# Reviewing a minibinder against a carboxymuconolactone decarboxylase family protein

This site on a carboxymuconolactone decarboxylase family protein from a Myxococcales bacterium posed a problem of mixed chemistry. A binder had to cover largely nonpolar helical surfaces while accommodating proline-containing loops, exposed backbone groups and scattered charges. All structures and binding effects described here were computed, not measured, and may be mistaken.

Target sequence: MSRLPRFRRREAQYRDALLAAVLPAPGGDLPALEDLDLRAFWDEFDVVAPAHVRAGLRAASLTLGLLPRALGYGRALPELSADEREELIVRASAITGMAELVEVAKVVAGLAYFSDPAVQAAGRALGAPRESAKGDQP

Starting binder, 67 residues: MKKIFKKLFRLLLRFAYASIKNGLTFKEKLRLLEKLLELLDKNPDFDVDNDEIYEKIIKEIKEEDKQ

The two are predicted to dock like this:
Amino acid sequence: MSRLPRFRRREAQYRDALLAAVLPAPGGDLPALEDLDLRAFWDEFDVVAPAHVRAGLRAASLTLGLLPRALGYGRALPELSADEREELIVRASAITGMAELVEVAKVVAGLAYFSDPAVQAAGRALGAPRESAKGDQP
Amino acid sequence: MKKIFKKLFRLLLRFAYASIKNGLTFKEKLRLLEKLLELLDKNPDFDVDNDEIYEKIIKEIKEEDKQ
Repeated sequence: MSRLPRFRRREAQYRDALLAAVLPAPGGDLPALEDLDLRAFWDEFDVVAPAHVRAGLRAASLTLGLLPRALGYGRALPELSADEREELIVRASAITGMAELVEVAKVVAGLAYFSDPAVQAAGRALGAPRESAKGDQP
Repeated sequence: MKKIFKKLFRLLLRFAYASIKNGLTFKEKLRLLEKLLELLDKNPDFDVDNDEIYEKIIKEIKEEDKQ
């Protein structure tokens, strides 16, 4: 009984590291994904997300969370630097089977990051259609 | 941030803008993002700043929901 909370915390740790790996901190005025309060998002996800997305995220979290050990990094995903995480994701994307797991993680990361009201407000202006380069003024 | 992640983030910003503009539900946002990421994966030269693509895919999703 007491082992279930620790097992779920470890899965969540790998999940959160994976989302941060596929969507690194953008810089500027936008927060990093790992700094957001995603409790409401996970509550909705657990109810509304299709079963294959939920299962895929779990598979992605456990598989990609441990992949760095198999690829010679000597540590699991949560212990990698930001640069090592980006390299890990690029390498995983080149492997059939792993690429699909990376894509599931990207979908969930995008949904999670842009579920935050403050992120939505800050991102709305940034996501609007861009104007041409300013060097063309008549 | 590396160029590949910058392009992903720009796509996600455009996704967020389109999602807010069109009032998409959770499942509609999930479907839109799946389609966009598949497009980006299969076509690395995809122009993530092409406004027409986002609205076109949203129309497809809305039509699928009417069935």

The binder met the target mainly through its first two helices. Each mutant was built on and compared with the template, meaning the best design up to that point.

## A16Y

Ala16, on binder helix 1, touched only the target's Phe114. With A16Y on the binder, predicted binding went up relative to the starting design. Tyrosine kept that contact and reached target Gln120 and Gly123, probably covering surface that a methyl group had left open. This mutant became the template.

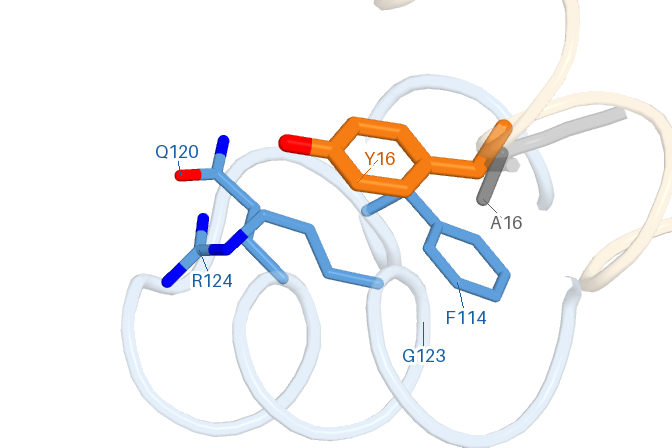
A16Y, with the old side chain gray, the new one orange, and target Phe114, Gln120, Gly123 and Arg124 blue. Only one of the repeated predictions is pictured each time, with dashes for its possible hydrogen bonds; the text counts only contacts that most of the models share.

## F9N, L12F, Y17M and L30V

The binder's Phe9 lay against target Leu23, Pro24, Pro26 and Tyr113, its Leu12 against Leu23, Gly110 and Phe114, its Tyr17 along Gly127 to Pro129, and its Leu30 against Val53 and Leu111. Together, the mutations seemed to hurt modelled binding badly. Asn9 only grazed the target and Met17 disengaged, so lost aromatic packing was a plausible cause, though no mutation was isolated.

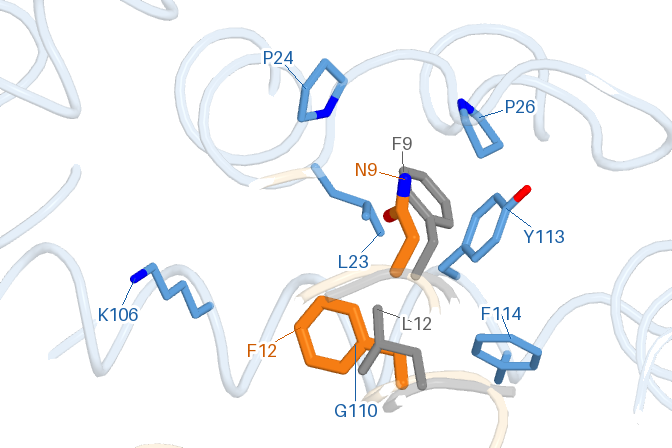
L12F and F9N near target Leu23, Pro24, Pro26 and Phe114.

## R14N

Arg14, on binder helix 1, hydrogen-bonded to the backbone of target Gly127. Were the binder to take on R14N, the predicted result would be a large loss of binding. Asn14 made no lasting contact, and was probably too short to reach that backbone.

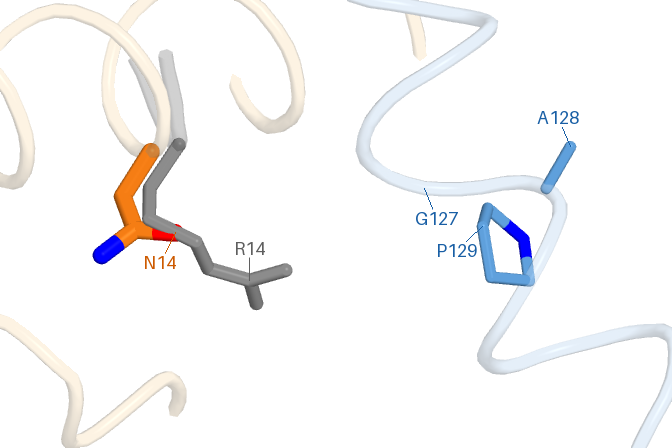
R14N beside target Gly127, Ala128 and Pro129.

## L13A

Leu13, on binder helix 1, rested against target Phe114 and Leu126. L13A appeared inconsequential for predicted binding and was not kept. Alanine still touched Leu126, and Phe114 remained covered by neighboring binder residues, which may have made leucine's bulk dispensable.

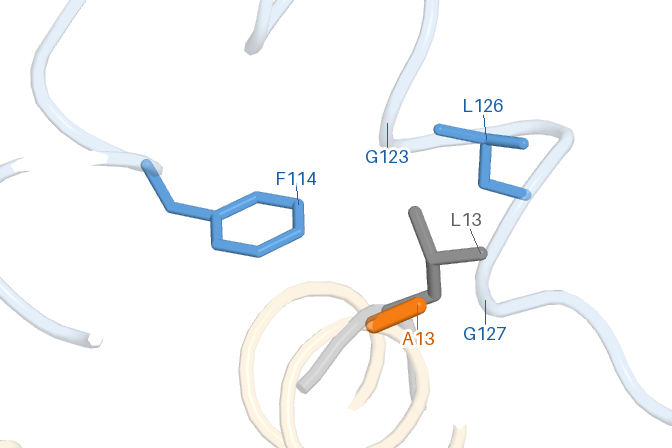
L13A with target Phe114, Gly123, Leu126 and Gly127.

## R10I

Arg10, on binder helix 1, hydrogen-bonded to the backbone of target Leu126, close to the like-charged Arg130. R10I sent computed binding far below the template's. Isoleucine, whose side chain cannot hydrogen-bond, held no stable contact, and binder Leu13 also came away from Leu126. Either loss may have contributed.

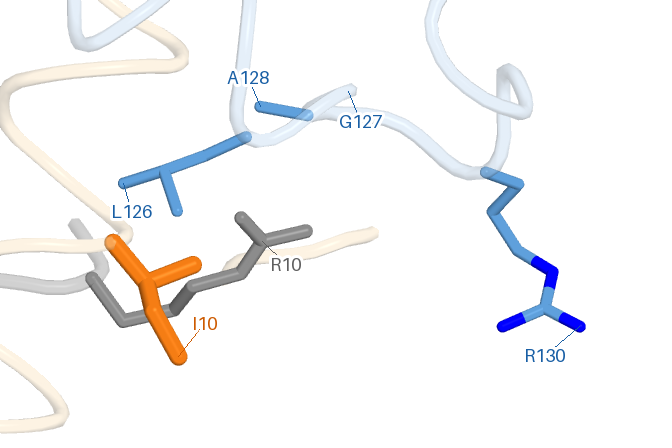
R10I near target Leu126, Gly127 and Arg130.

## L33V

Leu33, on binder helix 2, sat against target Val107, Gly110 and Leu111. In the predictions, L33V seemed to hurt binding. Valine retained only Val107, suggesting that this nonpolar patch needed leucine's longer reach.

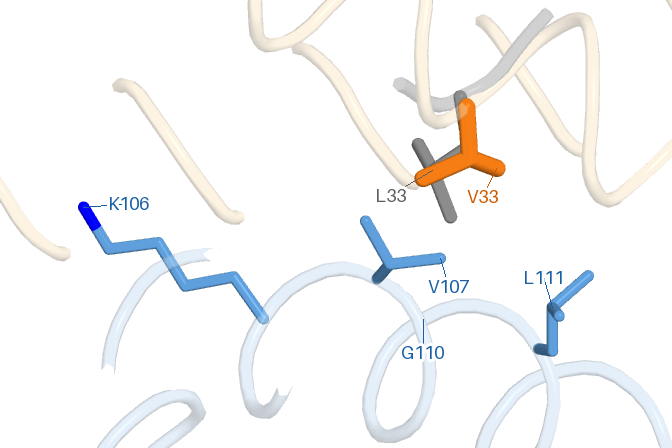
L33V facing target Val107, Gly110 and Leu111.

## Y16F

The binder's Tyr16 covered target Phe114, Gln120 and Gly123. Taking on Y16F would be expected to leave binding about unchanged, and the template kept tyrosine. Phenylalanine held the same contacts and added target Arg124, implying that the ring mattered more than the hydroxyl.

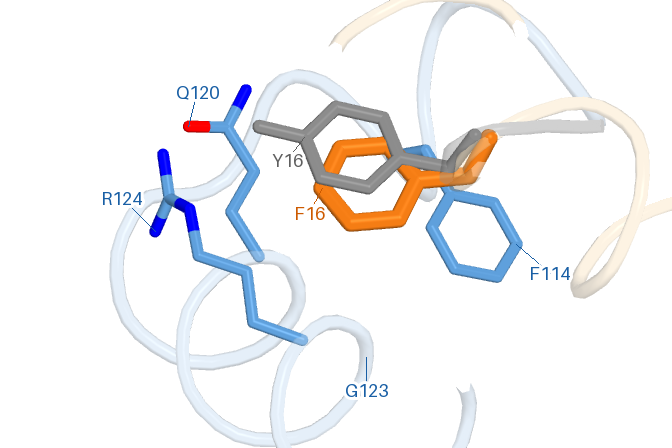
Y16F with target Phe114, Gln120, Gly123 and Arg124.

## F5Y

Phe5, early in binder helix 1, touched target Pro24 and Glu86. F5Y appeared strongly detrimental to modelled binding. Tyrosine touched the same residues, so the contacts did not explain the result. A cost for partly burying the hydroxyl was one possibility.

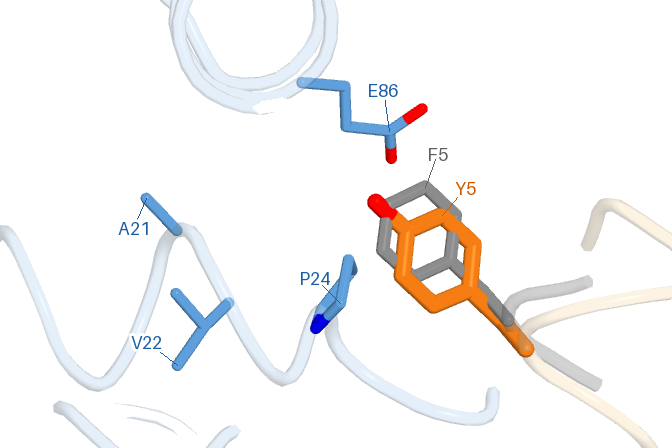
F5Y beside target Ala21, Val22, Pro24 and Glu86.

## R10N, L13V, Y16F and D51E

The binder's Arg10 bonded to target Leu126, its Leu13 and Tyr16 shared target Phe114, and its Asp51, on helix 3, touched target Pro129. With all four mutations, predicted binding was flat, and the template stood. Val13 kept Leu126, Phe16 preserved the ring contacts, and Glu51 only brushed Pro129. Asn10 lost the backbone bond, so unless the other mutations compensated, losing that bond could not by itself explain R10I.

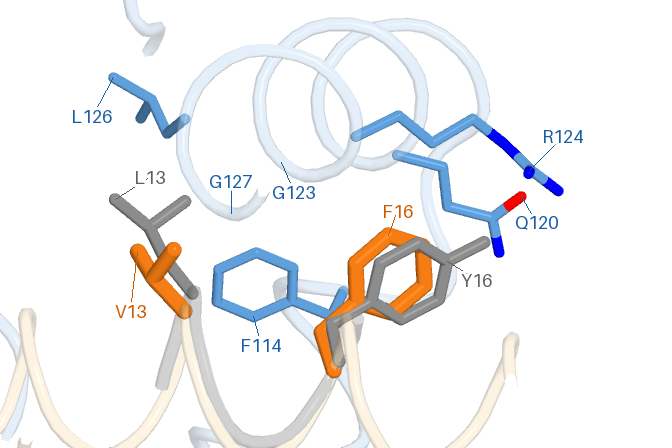
Y16F and L13V near target Phe114, Gln120, Gly123 and Leu126.

## F9H, L13F, Y17K and L30K

The binder's Phe9 and Tyr17 lay on the target loops bearing Pro24 and Pro129, respectively. Its Leu13 met target Phe114 and Leu126, and its Leu30 met Val53 and Leu111. This set seemed to damage predicted binding severely. The mutant could not be placed reliably, leaving its contacts unknown. Putting polar or charged groups at several packing positions was a likely cause.

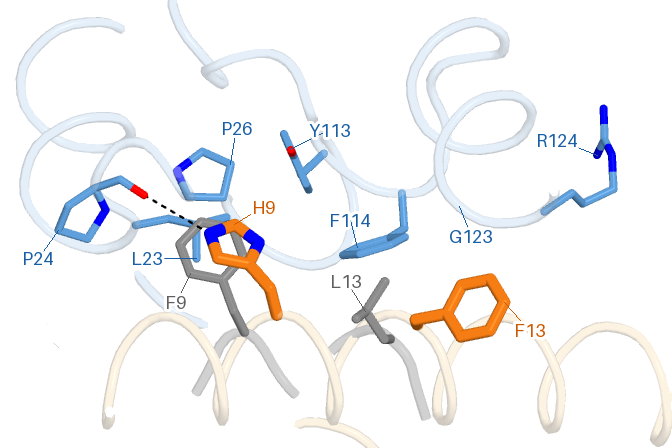
F9H and L13F with target Leu23, Pro26, Tyr113 and Phe114.

## F5R, F9Y, R10I and Y16D

The binder's Phe5 and Phe9 shared target Pro24, its Arg10 bonded to target Leu126, and its Tyr16 spanned target Phe114, Gln120 and Gly123. Were the binder to adopt all four mutations, the computed result would be a loss of binding. Arg5 formed a salt bridge with target Glu86, and Arg5 and Tyr9 bonded to the backbone of target Ala25 and Pro24, respectively. However, Ile10 disengaged and Asp16 kept only Phe114, which may have outweighed the new polar contacts.

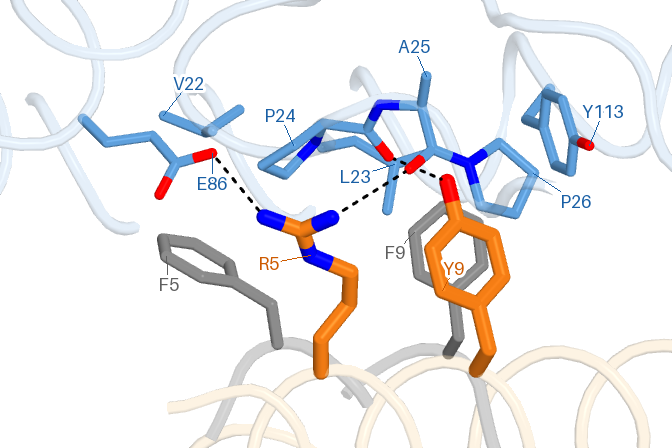
F9Y and F5R near target Pro24, Ala25, Glu86 and Tyr113.

## R10L, R14I, F26L and L33D

Both binder arginines bonded to target backbone. On binder helix 2, Phe26 nestled among target Phe41, Val48, Ala49 and Leu111, while Leu33 covered the patch around target Val107. The combination appeared highly detrimental to predicted binding, and no trustworthy bound arrangement emerged. Lost hydrogen bonds, a missing ring and a carboxylate facing nonpolar surface could each have contributed.

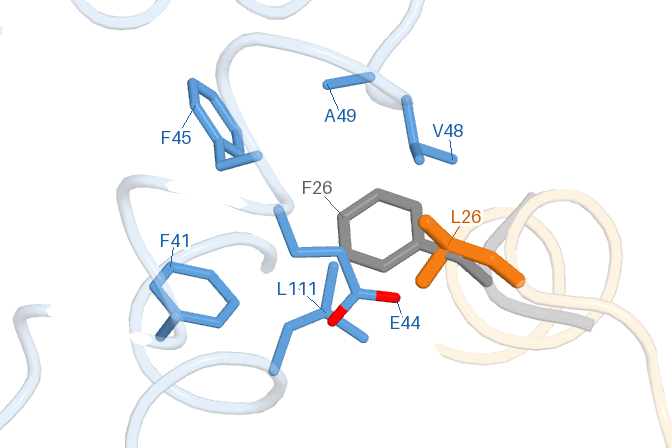
F26L, with the mutant overlaid on the template's pose, among target Phe41, Phe45, Val48 and Leu111.

## M1S, F9Y, R14N and E38K

The binder's Met1 skimmed target Ala25 and Pro26, its Phe9 lay on the same loop, its Arg14 bonded to target Gly127, and its Glu38 had no regular partner. With these mutations, modelled binding fell far below the template's. Tyr9 gained a backbone bond to target Pro24, but Ser1, Asn14 and Lys38 made no lasting contact. R14N was the leading suspect, given its effect alone.

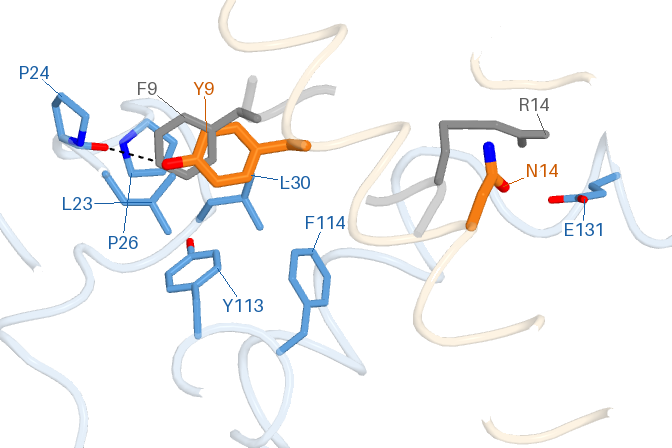
F9Y and R14N with target Leu23, Pro24, Tyr113 and Glu131.

## F9Y, A18H, L30V and D49N

The binder's Phe9 contacted target Leu23, Pro24, Pro26 and Tyr113, and its Leu30 touched target Val53 and Leu111. Its Ala18, on helix 1, and Asp49, in a loop, had no consistent target partner. These mutations seemed to help predicted binding, and all four entered the template.

Tyr9 kept most of the ring's packing and hydrogen-bonded to the Pro24 backbone. Nearby, binder Met1, Phe5 and Leu8 gained contacts with target Pro24, Ile89 and Lys106, respectively. Val30 retained only Val53, while His18 and Asn49 stayed off the interface. A better seated helix 1 was a reasonable explanation, but F9Y was never tested alone and could not be given the credit.

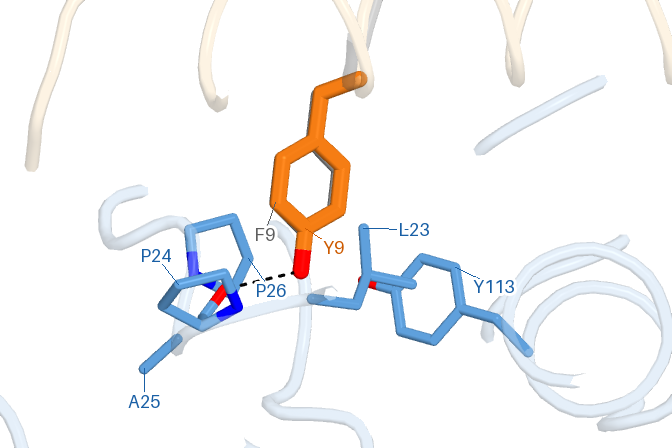
F9Y beside target Leu23, Pro24, Pro26 and Tyr113.

## M1G

In the new template, the binder's terminal Met1 rested on target Pro24 and Pro26. Adopting M1G would be expected to weaken binding. Glycine lost those contacts, and binder Phe5 slipped from target Val22 and Ile89, suggesting that methionine helped settle this end of the binder.

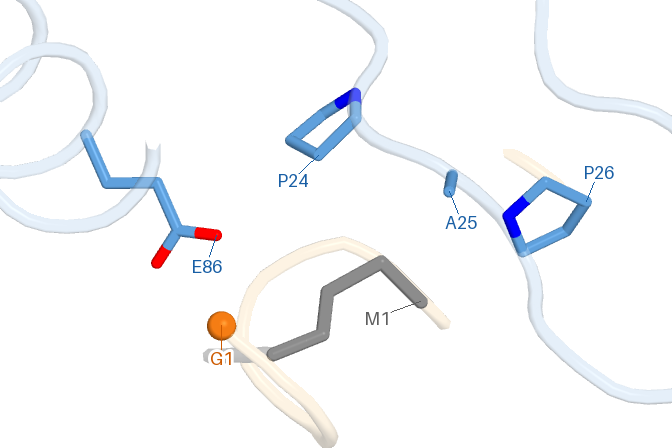
M1G near target Pro24, Ala25 and Pro26.

## Y9E

The binder's Tyr9 lay against target Leu23, Pro26 and Tyr113 while bonding to the Pro24 backbone. Y9E appeared severely detrimental to computed binding, and the mutant had no dependable position on the target. Glutamate probably could not replace the ring's packing, and its charge would be costly to bury there.

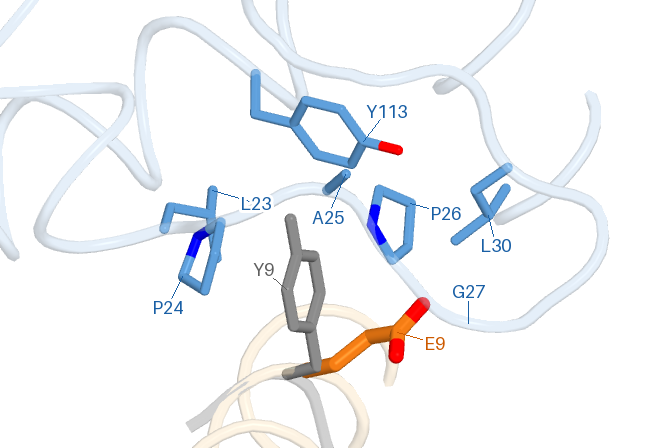
Y9E with target Leu23, Pro24, Pro26 and Tyr113.

## R14N, I20Q, E34A and K42E

The binder's Arg14 bonded to the backbone of target Gly127 and its Glu34, on helix 2, to target His52. Its Ile20 and Lys42 had no persistent contacts. With these mutations, predicted binding dropped steeply against the template. Asn14 bonded to target Arg130 instead, Ala34 lost the histidine bond, and Gln20 and Glu42 stayed unengaged. The new bond apparently did not make up for those lost, although individual effects could not be separated.

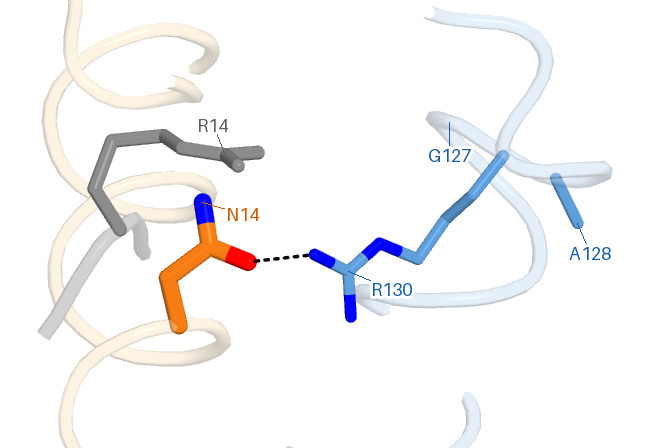
R14N near target Gly127, Ala128 and Arg130.

## The resulting design and what the target wanted

The best design by prediction carried A16Y together with F9Y, A18H, L30V and D49N, and its interface was modelled with confidence.

Final sequence: MKKIFKKLYRLLLRFYYHSIKNGLTFKEKVRLLEKLLELLDKNPDFDVNNDEIYEKIIKEIKEEDKQ

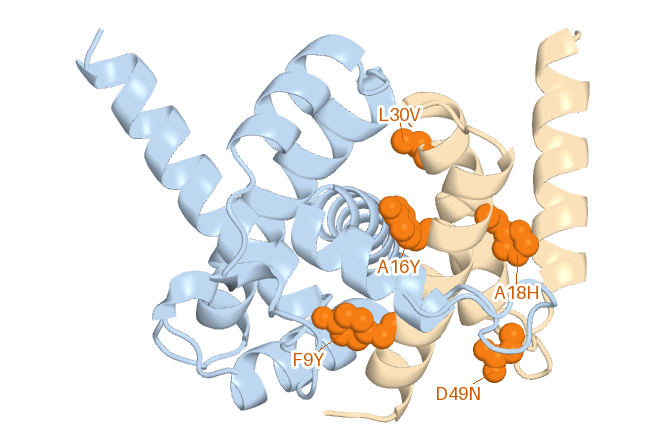
The final complex, with the target pale blue, the binder pale orange and side chains that differ from the start as orange spheres.

The predictions favored an aromatic face on binder helix 1. Position 5 did best with phenylalanine, and position 9 with a ring against the target loop from Leu23 to Pro26, where tyrosine could also bond to backbone. Position 16 took either tyrosine or phenylalanine over target Phe114. Arginine was favored at position 14, reaching the backbone of target Gly127. It was also the safer choice at position 10, although asparagine was tolerated in one combination. Methionine outperformed glycine at position 1, while position 13 accepted smaller nonpolar side chains.

On binder helix 2, the predictions favored leucine over valine at position 33, against target Val107 and Leu111, whereas valine at position 30 was compatible with the best design. Binder Phe26, like Leu12 on helix 1, occupied nonpolar surface, though neither was tested alone.

The predictions argued against shortening the binder's Arg14 or Leu33, adding a hydroxyl to Phe5, placing isoleucine at position 10, or trading the packing residues for small polar or charged ones.